The target is a Rap1a immunity protein domain-containing protein from Hyphobacterium.
Target sequence: MLTVLAAALSLTAQTAEFTHDPDLLSQYMVQACQVQQVGRNGATEAENLPFCTCLDGELASNASDELYRIFALGSQGAIGEDAQIDAAMAQAESQRIFLEMPAEEQAGVQPVLQSAVLACRDEAPVTTSAQ
Starting binder, the first baseline: NKEKENKIKFILFFVKIFINFYKEEYGKEDKETLEKLEKLFKEKSEESLKEILKEMKKIEKKHRKDFPLLLPLIISFIEVFMKN

Folding the sequences together gives this model.
Amino acid sequence: MLTVLAAALSLTAQTAEFTHDPDLLSQYMVQACQVQQVGRNGATEAENLPFCTCLDGELASNASDELYRIFALGSQGAIGEDAQIDAAMAQAESQRIFLEMPAEEQAGVQPVLQSAVLACRDEAPVTTSAQ
Amino acid sequence: NKEKENKIKFILFFVKIFINFYKEEYGKEDKETLEKLEKLFKEKSEESLKEILKEMKKIEKKHRKDFPLLLPLIISFIEVFMKN
């Protein structure tokens, strides 16, 4: 009986465990950006840090709190085994947040992403082996 | 089922964002690819989504130097949702 109750509380706590702390969300976003960029441009994580930091800052500044959480948690889902948290549950949480967003906030996603990329594209590392 | 329909709906939302960015940057250069994507998007089917993802990966590979994060991030986000 205690074990069953603890399991039920653990499931509920897992859905509520995903952080709202902007500093931790920023860490998730930057780490995922670095992992993805290494795989795509062949530069090191350190060489990708300026771009990833810029992108995170632009998203944190311009996205709503909910949209920023979608990106930060969803990015952990995208890097799977490299994720700091349960990637499948992070993906499910980001989808849940998006489903609950008002349509006008959903419409704001595109201009936020476009603005962030335009602001940060010159911070990307210069590589000759981007295959 | 409703969960699958919700998943497709949200995948299509991010596909539309991708197409809009792609159109703005490469609409003149990649006119045939853009037309194919827009046709597939209007079908709004699970099968057309698989073809859309295939085309998006080709676009990412072709334009990687010009879009070091935007297209890969959107593709990764879409792949995560399609996987489940």
Every structure and every binding outcome here is computed, with the outcomes resting on interface scores from predicted structures; nothing has been measured.

Q: Sorry for my English, but I want to ask: in the first trial, after the V80->N mutation in the binder's helix 4, is the binding to the target going down?
A: No, it is predicted to stay level, so the baseline is unchanged. V80 rests against the target's Q91, and N80 hydrogen-bonds to that same residue. One modest contact seems to replace another: asparagine's polarity suits glutamine, but the greasy contact is gone.

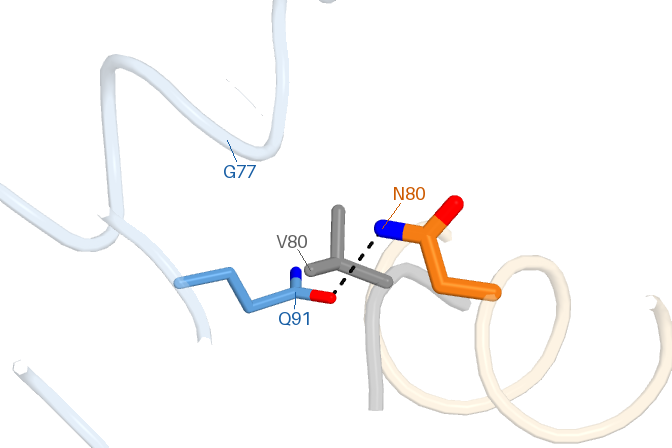
Binder mutation V80->N beside target residues G77 and Q91, with the old side chain in gray, the new one in orange and the target in blue. These views use one predicted model apiece and draw its polar contacts as dashes; only those that persist from model to model count as bonds in the text.

Q: If the binder carried E24->K, a charge reversal on helix 1, would its binding to the target get stronger?
A: No, the prediction is that it would stay about the same, and E24 remains. E24 hydrogen-bonds to the target's Q114, while K24 hardly reaches it. The neighboring E25 also loses its salt bridge with the target's R121. Since losing both costs nothing visible, these polar contacts probably contribute little here.

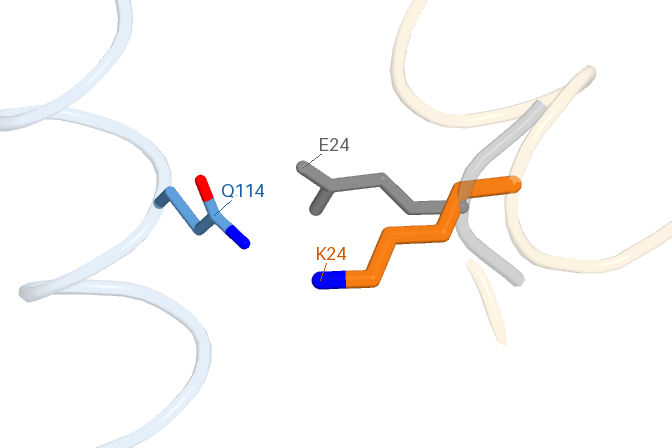
Binder mutation E24->K beside target residue Q114.

Q: Could you give me your best estimate of whether P72->A plus I78->V, both on helix 4, strengthens, weakens or preserves binding to the target?
A: Strengthens, and by a large predicted margin, so both mutations enter the baseline. P72 sits against the target's R40, and A72 mostly gives that contact up. Residue 78 has no steady target contact before or after. The binder shifts its pose: K9 now meets the target's L99 and L70 meets Q114, while N20 lets go of Q110. Alanine's smaller size may permit the shift, but the two mutations came together and neither can take the credit alone.

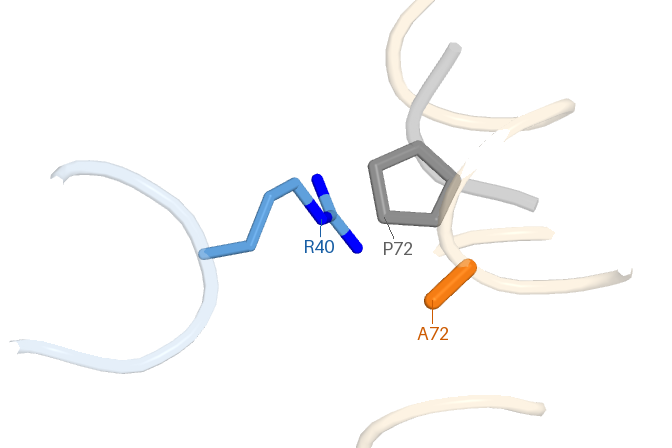
Binder mutation P72->A beside target residue R40.

Q: Is the variant with F10->Y and F13->V, both on helix 1, predicted to bind the target more strongly?
A: No, it appears to bind far more weakly, and both phenylalanines stay. In the baseline, F10 touches the target's I70, Q95 and F98, and F13 touches F98, Q106 and V109. With the pair changed, the model no longer places the binder reliably, so no new contacts can be read. Valine's smaller size may leave the site underfilled, but this trial cannot separate the two changes.

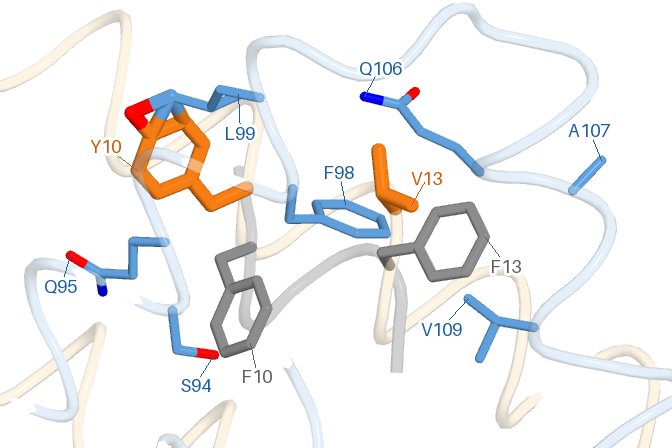
Binder mutations F10->Y and F13->V near target residues Q95, F98, Q106 and V109.

Q: Sorry for my English, but after the F77->H mutation on helix 4, is the binding to the target going down?
A: Yes, it is predicted to go down a long way, and F77 is kept. This happens even though F77 has no steady contact in this baseline and H77 touches the target's G74 and Q91. The pose shifts, and K9, F14 and F21 lose contacts with L99, V109 and Q110. Histidine is more polar than phenylalanine, which may suit this place poorly.

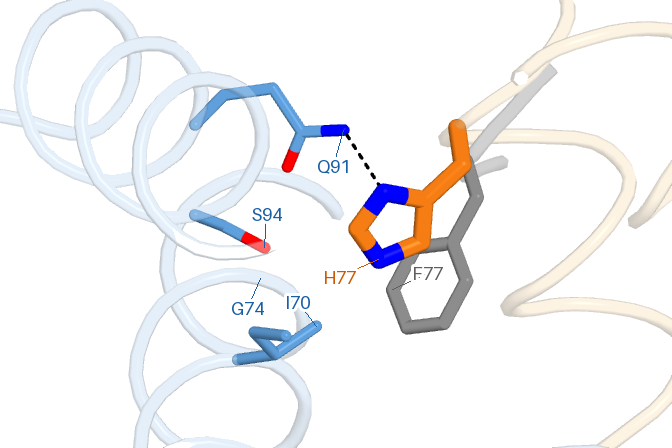
Binder mutation F77->H near target residues I70, G74, Q91 and S94.

Q: If the binder carried N84->Q, at the very end of its chain, would its binding to the target get stronger?
A: No, binding would stay about the same by prediction, and N84 remains. N84 only grazes the target's A88 and Q91; the longer glutamine makes a firmer contact with Q91. Meanwhile K9 loses its contact with L99. A little extra reach at the chain end seems to matter little.

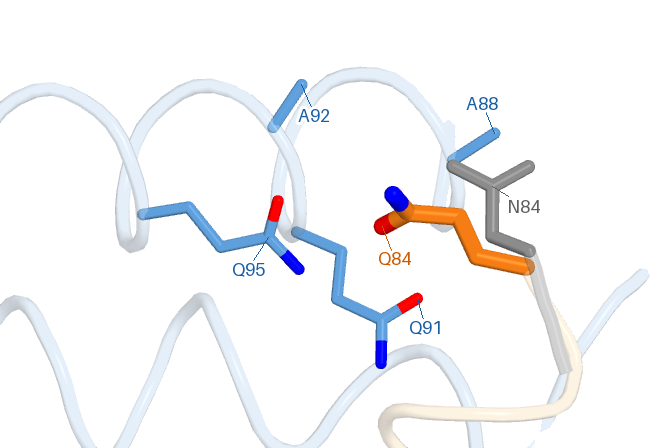
Binder mutation N84->Q near target residues A88 and Q91.

Q: Could you estimate whether S76->D, on helix 4, strengthens, weakens or preserves binding to the target?
A: Strengthens, by this prediction, and D76 joins the baseline. S76 already lies against the target's Q36. D76 keeps that contact and adds a salt bridge with R40, while the backbone of A72 gains a hydrogen bond to R40 as well. A negative charge facing a positive one is the likely reason.

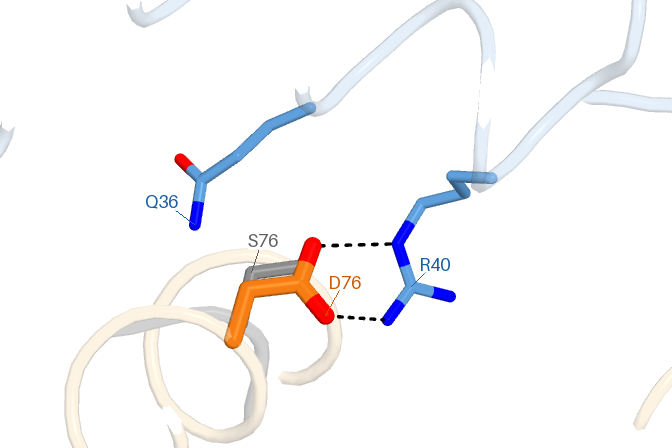
Binder mutation S76->D beside target residues Q36 and R40.

Q: Is the F13->Y variant, changed on helix 1, predicted to bind the target more strongly?
A: No, it appears comparable, and F13 stays. Y13 keeps every contact F13 has, with the target's F98, Q106 and V109, and adds hydrogen bonds to the backbone of Q106 and A107. The ring is preserved; the added bonds may be offset by the cost of putting a polar group in a largely greasy spot.

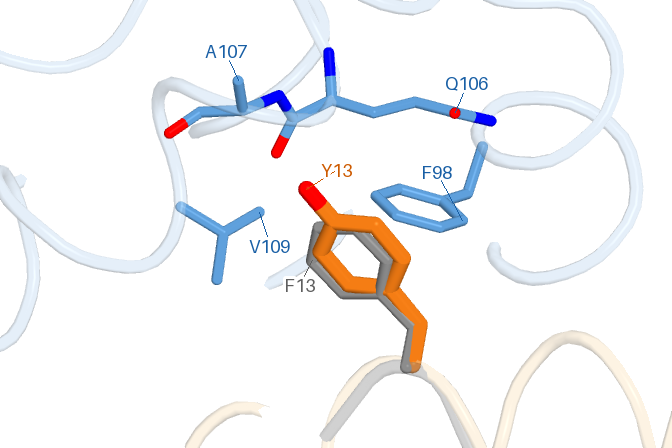
Binder mutation F13->Y near target residues F98, Q106, A107 and V109.

Q: Sorry for my English, but after the L70->S mutation on helix 4, is the binding to the target going down?
A: Yes, it is predicted to fall sharply, and L70 stays. L70 lies against the target's L113, Q114 and V117. With S70 the model finds no dependable placement for the binder, so its contacts cannot be compared. Serine is small and polar, and probably cannot replace leucine's greasy bulk beside L113 and V117.

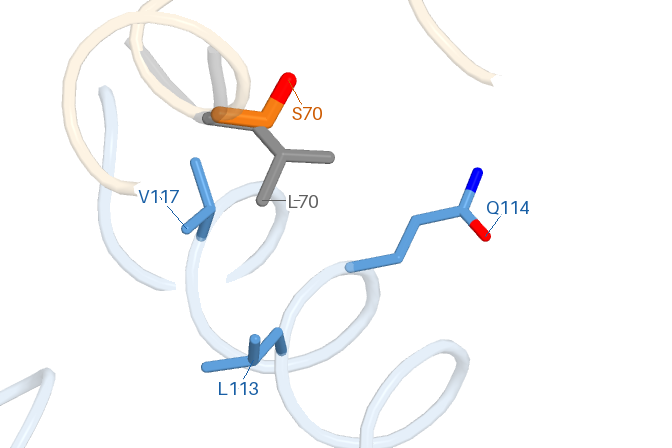
Binder mutation L70->S near target residues L113, Q114 and V117.

Q: If the binder carried D66->L, in a loop, together with D76->Q, on helix 4, would its binding to the target get stronger?
A: No, it would weaken considerably, the prediction says, so neither is kept. Residue 66 has no steady target contact either way. Q76 gives up the salt bridge with the target's R40 for a hydrogen bond to Q36 and a contact with A78. The pose also shifts, and K7, F21 and L69 each lose a contact. Losing the charge pair may contribute, but the mutations were tried together.

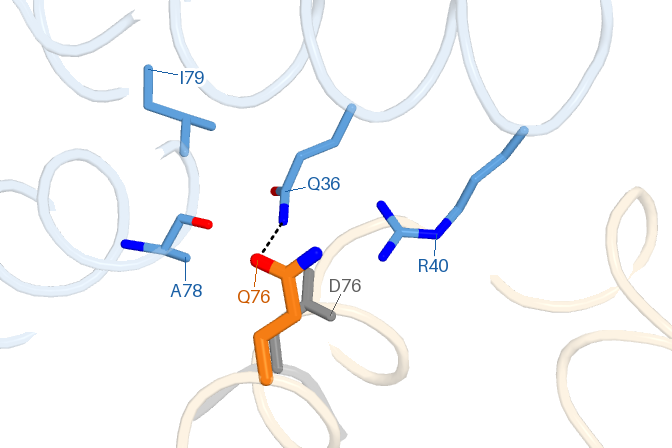
Binder mutation D76->Q near target residues Q36, R40 and A78.

Q: Could you give me your best estimate of whether F81->Q, on helix 4, strengthens, weakens or preserves binding to the target?
A: Strengthens, as computed, and Q81 enters the baseline. F81 lies against the target's G74, Q91 and Q95. Q81 still touches Q91, and its side chain hydrogen-bonds to Q95 and to the backbone of G74; its own backbone bonds to Q91. A polar side chain probably suits these polar neighbors better than an aromatic ring.

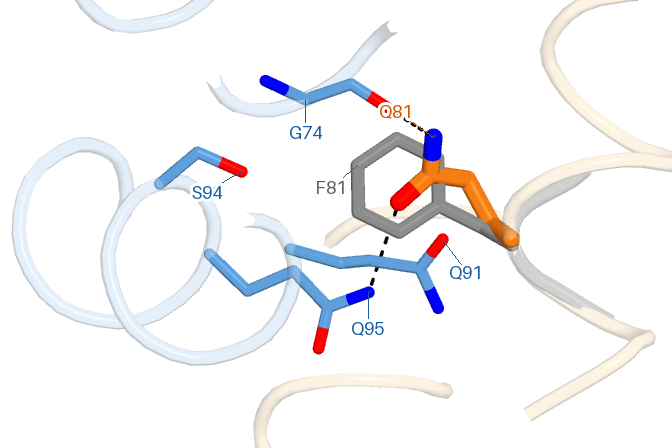
Binder mutation F81->Q near target residues G74, Q91 and Q95.

Q: Is the Q81->N variant, altered at that same helix 4 position, predicted to bind the target more strongly?
A: No, it appears to bind more weakly, and Q81 stays. N81 keeps the hydrogen bond to the backbone of the target's G74 but loses the contacts with Q91 and Q95. Asparagine has the same polar group on a shorter side chain, so reach is the likely difference.

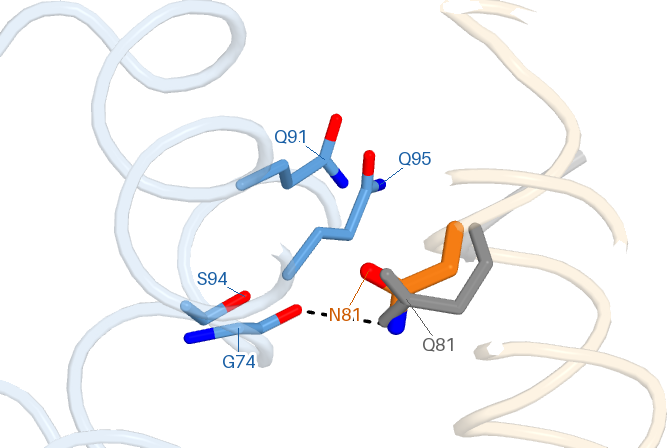
Binder mutation Q81->N near target residues G74, Q91 and Q95.

Q: Sorry for my English, but after the I17->K mutation on helix 1, is the binding to the target going down?
A: No, it is predicted to hold level, and I17 remains. I17 touches the target's V109 and Q110; K17 loses V109 and only brushes Q110. L70 also loses its contact with Q114. These losses would suggest a cost, and the contacts do not explain why none appears.

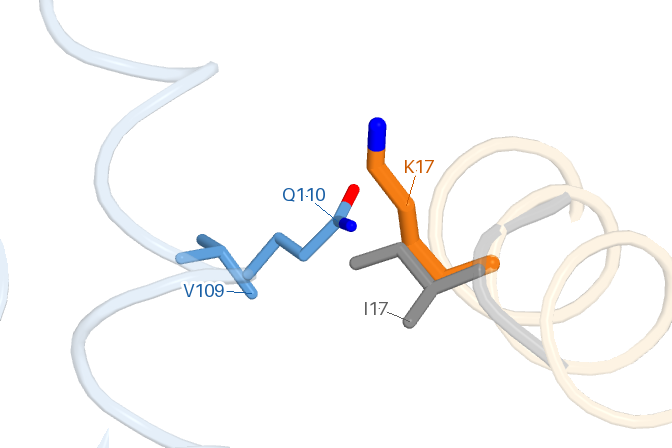
Binder mutation I17->K beside target residues V109 and Q110.

Q: If the binder carried F77->N, on helix 4, would its binding to the target get stronger?
A: No, it would weaken greatly according to the prediction, and F77 stays. F77 now lies against the target's G74, whereas N77 makes only faint contact with G74 and A78. K7, F10 and F14 lose contacts with Q95, I70 and F71. Asparagine is smaller and more polar, and likely cannot stand in for the greasy ring.

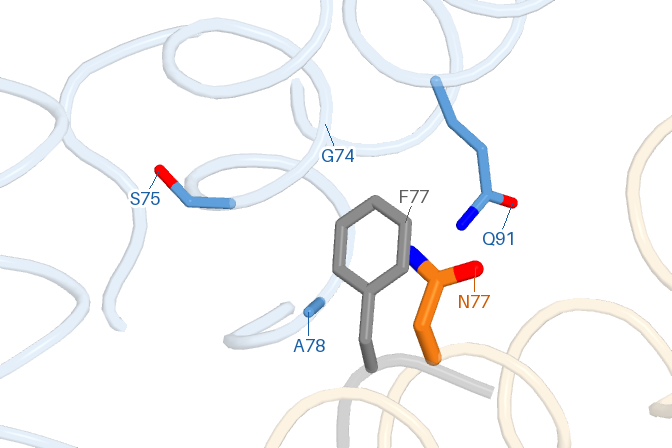
Binder mutation F77->N near target residues G74 and A78.

Q: Could you estimate whether N84->T, at the chain end, strengthens, weakens or preserves binding to the target?
A: Preserves it, by this prediction, and N84 is retained. T84 makes firmer contact with the target's A88 and Q91 than N84 does, and reaches G77 too. The added contacts bring no visible gain, and nothing in them explains why.

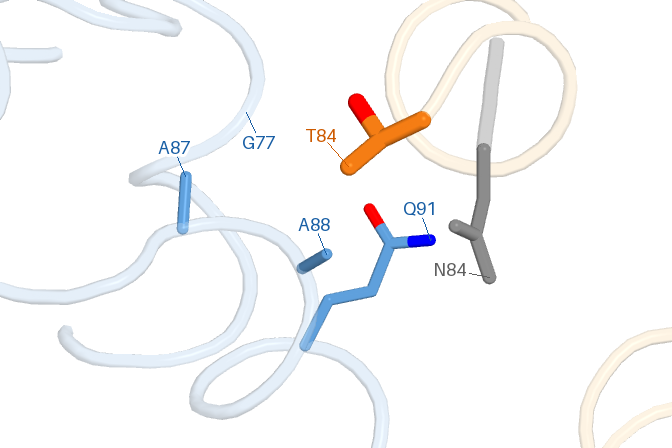
Binder mutation N84->T near target residues G77, A88 and Q91.

Q: Is the F10->L variant, changed on helix 1, predicted to bind the target more strongly?
A: No, it appears comparable, and F10 stays. L10 still touches the target's Q95 and F98 but drops I70. Elsewhere F77 gains F71 and V80 gains S75, while K7, F14 and F21 each lose a contact. Leucine is also greasy, which may be enough at this position.

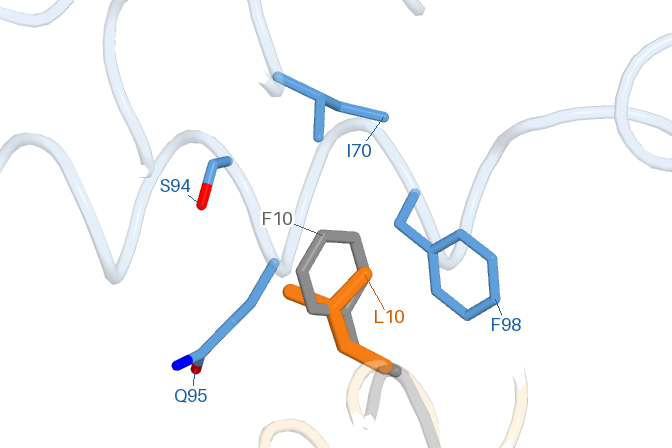
Binder mutation F10->L near target residues I70, Q95 and F98.

Q: Sorry for my English, but after the K9->V mutation on helix 1, is the binding to the target going down?
A: No, the prediction stays level, and K9 remains. Both K9 and V9 touch the target's L99, and no other contact changes. K9's charge has no partner on the target here, so removing it probably costs little.

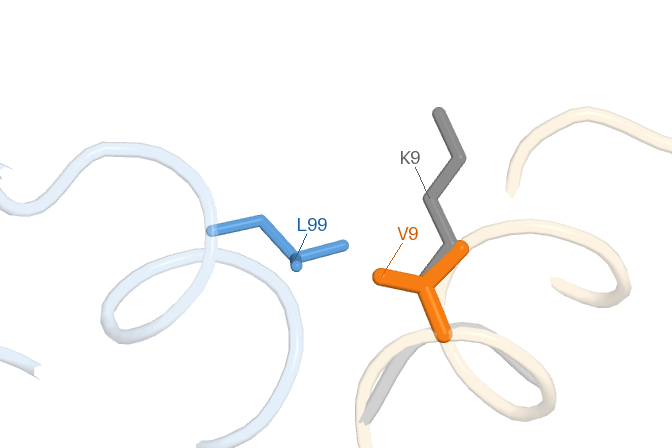
Binder mutation K9->V beside target residue L99.

Q: If the binder carried V80->A, on helix 4, would its binding to the target get stronger?
A: No, binding would stay about the same by prediction, and V80 stays. Both side chains touch the target's G77 and A78, and the backbone of A80 adds a hydrogen bond to Q91. L73 gains contacts with F51 and L55, while Q81 loses some of its contact with Q91. Valine's extra size seems unnecessary here.

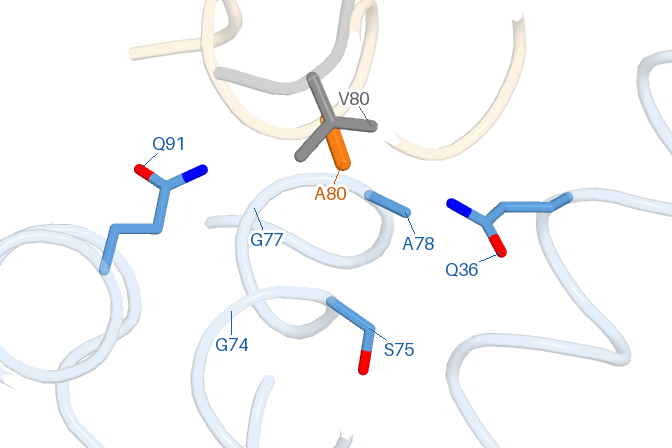
Binder mutation V80->A near target residues G77, A78 and Q91.

Q: Could you give me your best estimate of whether L73->F plus D76->Q, both on helix 4, strengthens, weakens or preserves binding to the target?
A: Weakens, by this prediction, and neither is adopted. F73 gains contacts with the target's L55 and L113, where L73 has only faint ones. Q76 loses the salt bridge with R40 but hydrogen-bonds to Q37 and to the backbone of Q36. F21, L70 and A72 each lose a contact. The missing charge pair may matter, though the trial does not isolate it.

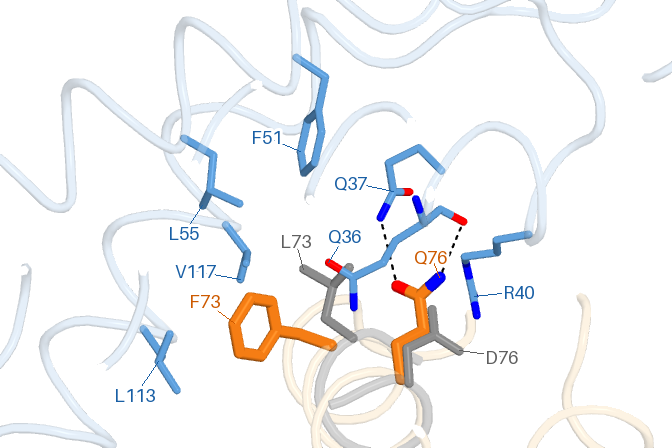
Binder mutations L73->F and D76->Q near target residues Q36, Q37, R40, L55 and L113.

The best design overall carries P72->A, S76->D, I78->V and F81->Q, and is predicted to bind far more strongly than the starting binder.
Final binder: NKEKENKIKFILFFVKIFINFYKEEYGKEDKETLEKLEKLFKEKSEESLKEILKEMKKIEKKHRKDFPLLLALIIDFVEVQMKN

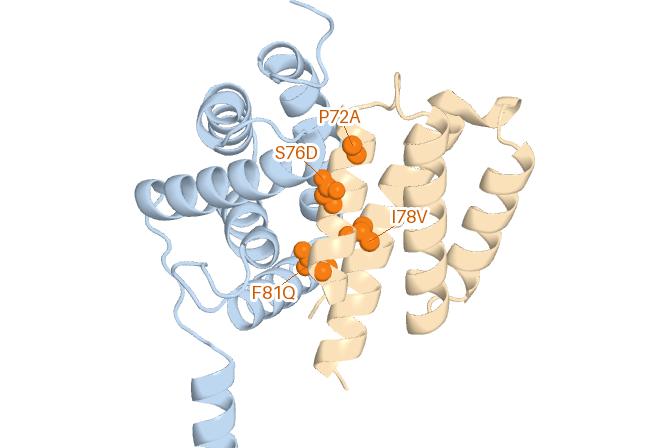
The whole final complex, with the target in pale blue, the binder in pale orange and the side chains that differ from the start as orange spheres.

What does this target want from a binder? The predictions favor greasy side chains along helices 1 and 4, facing the target's F98, V109, L113 and V117. L70 should stay large and greasy, since serine there is predicted to be very costly. F77 should stay aromatic and nonpolar: histidine and asparagine both fare far worse. F10 tolerates leucine and F13 tolerates tyrosine, but changing them together to tyrosine and valine is best avoided, with the blame between them unsettled.

Around these contacts, polar groups pay when they match a partner. An acid at position 76 suits the target's R40. Glutamine there looks unfavorable, though both times it was tried it came with another mutation. Position 81 favors glutamine, which reaches G74, Q91 and Q95; phenylalanine lacks the hydrogen bonds and asparagine falls short. Alanine at 72 with valine at 78 is favored as a pair, with no way to divide the credit.

Positions 9, 17, 24, 80 and 84 tolerate the changes tried, so they offer freedom but little predicted gain. A new contact there, or even a new hydrogen bond, is no promise of stronger binding.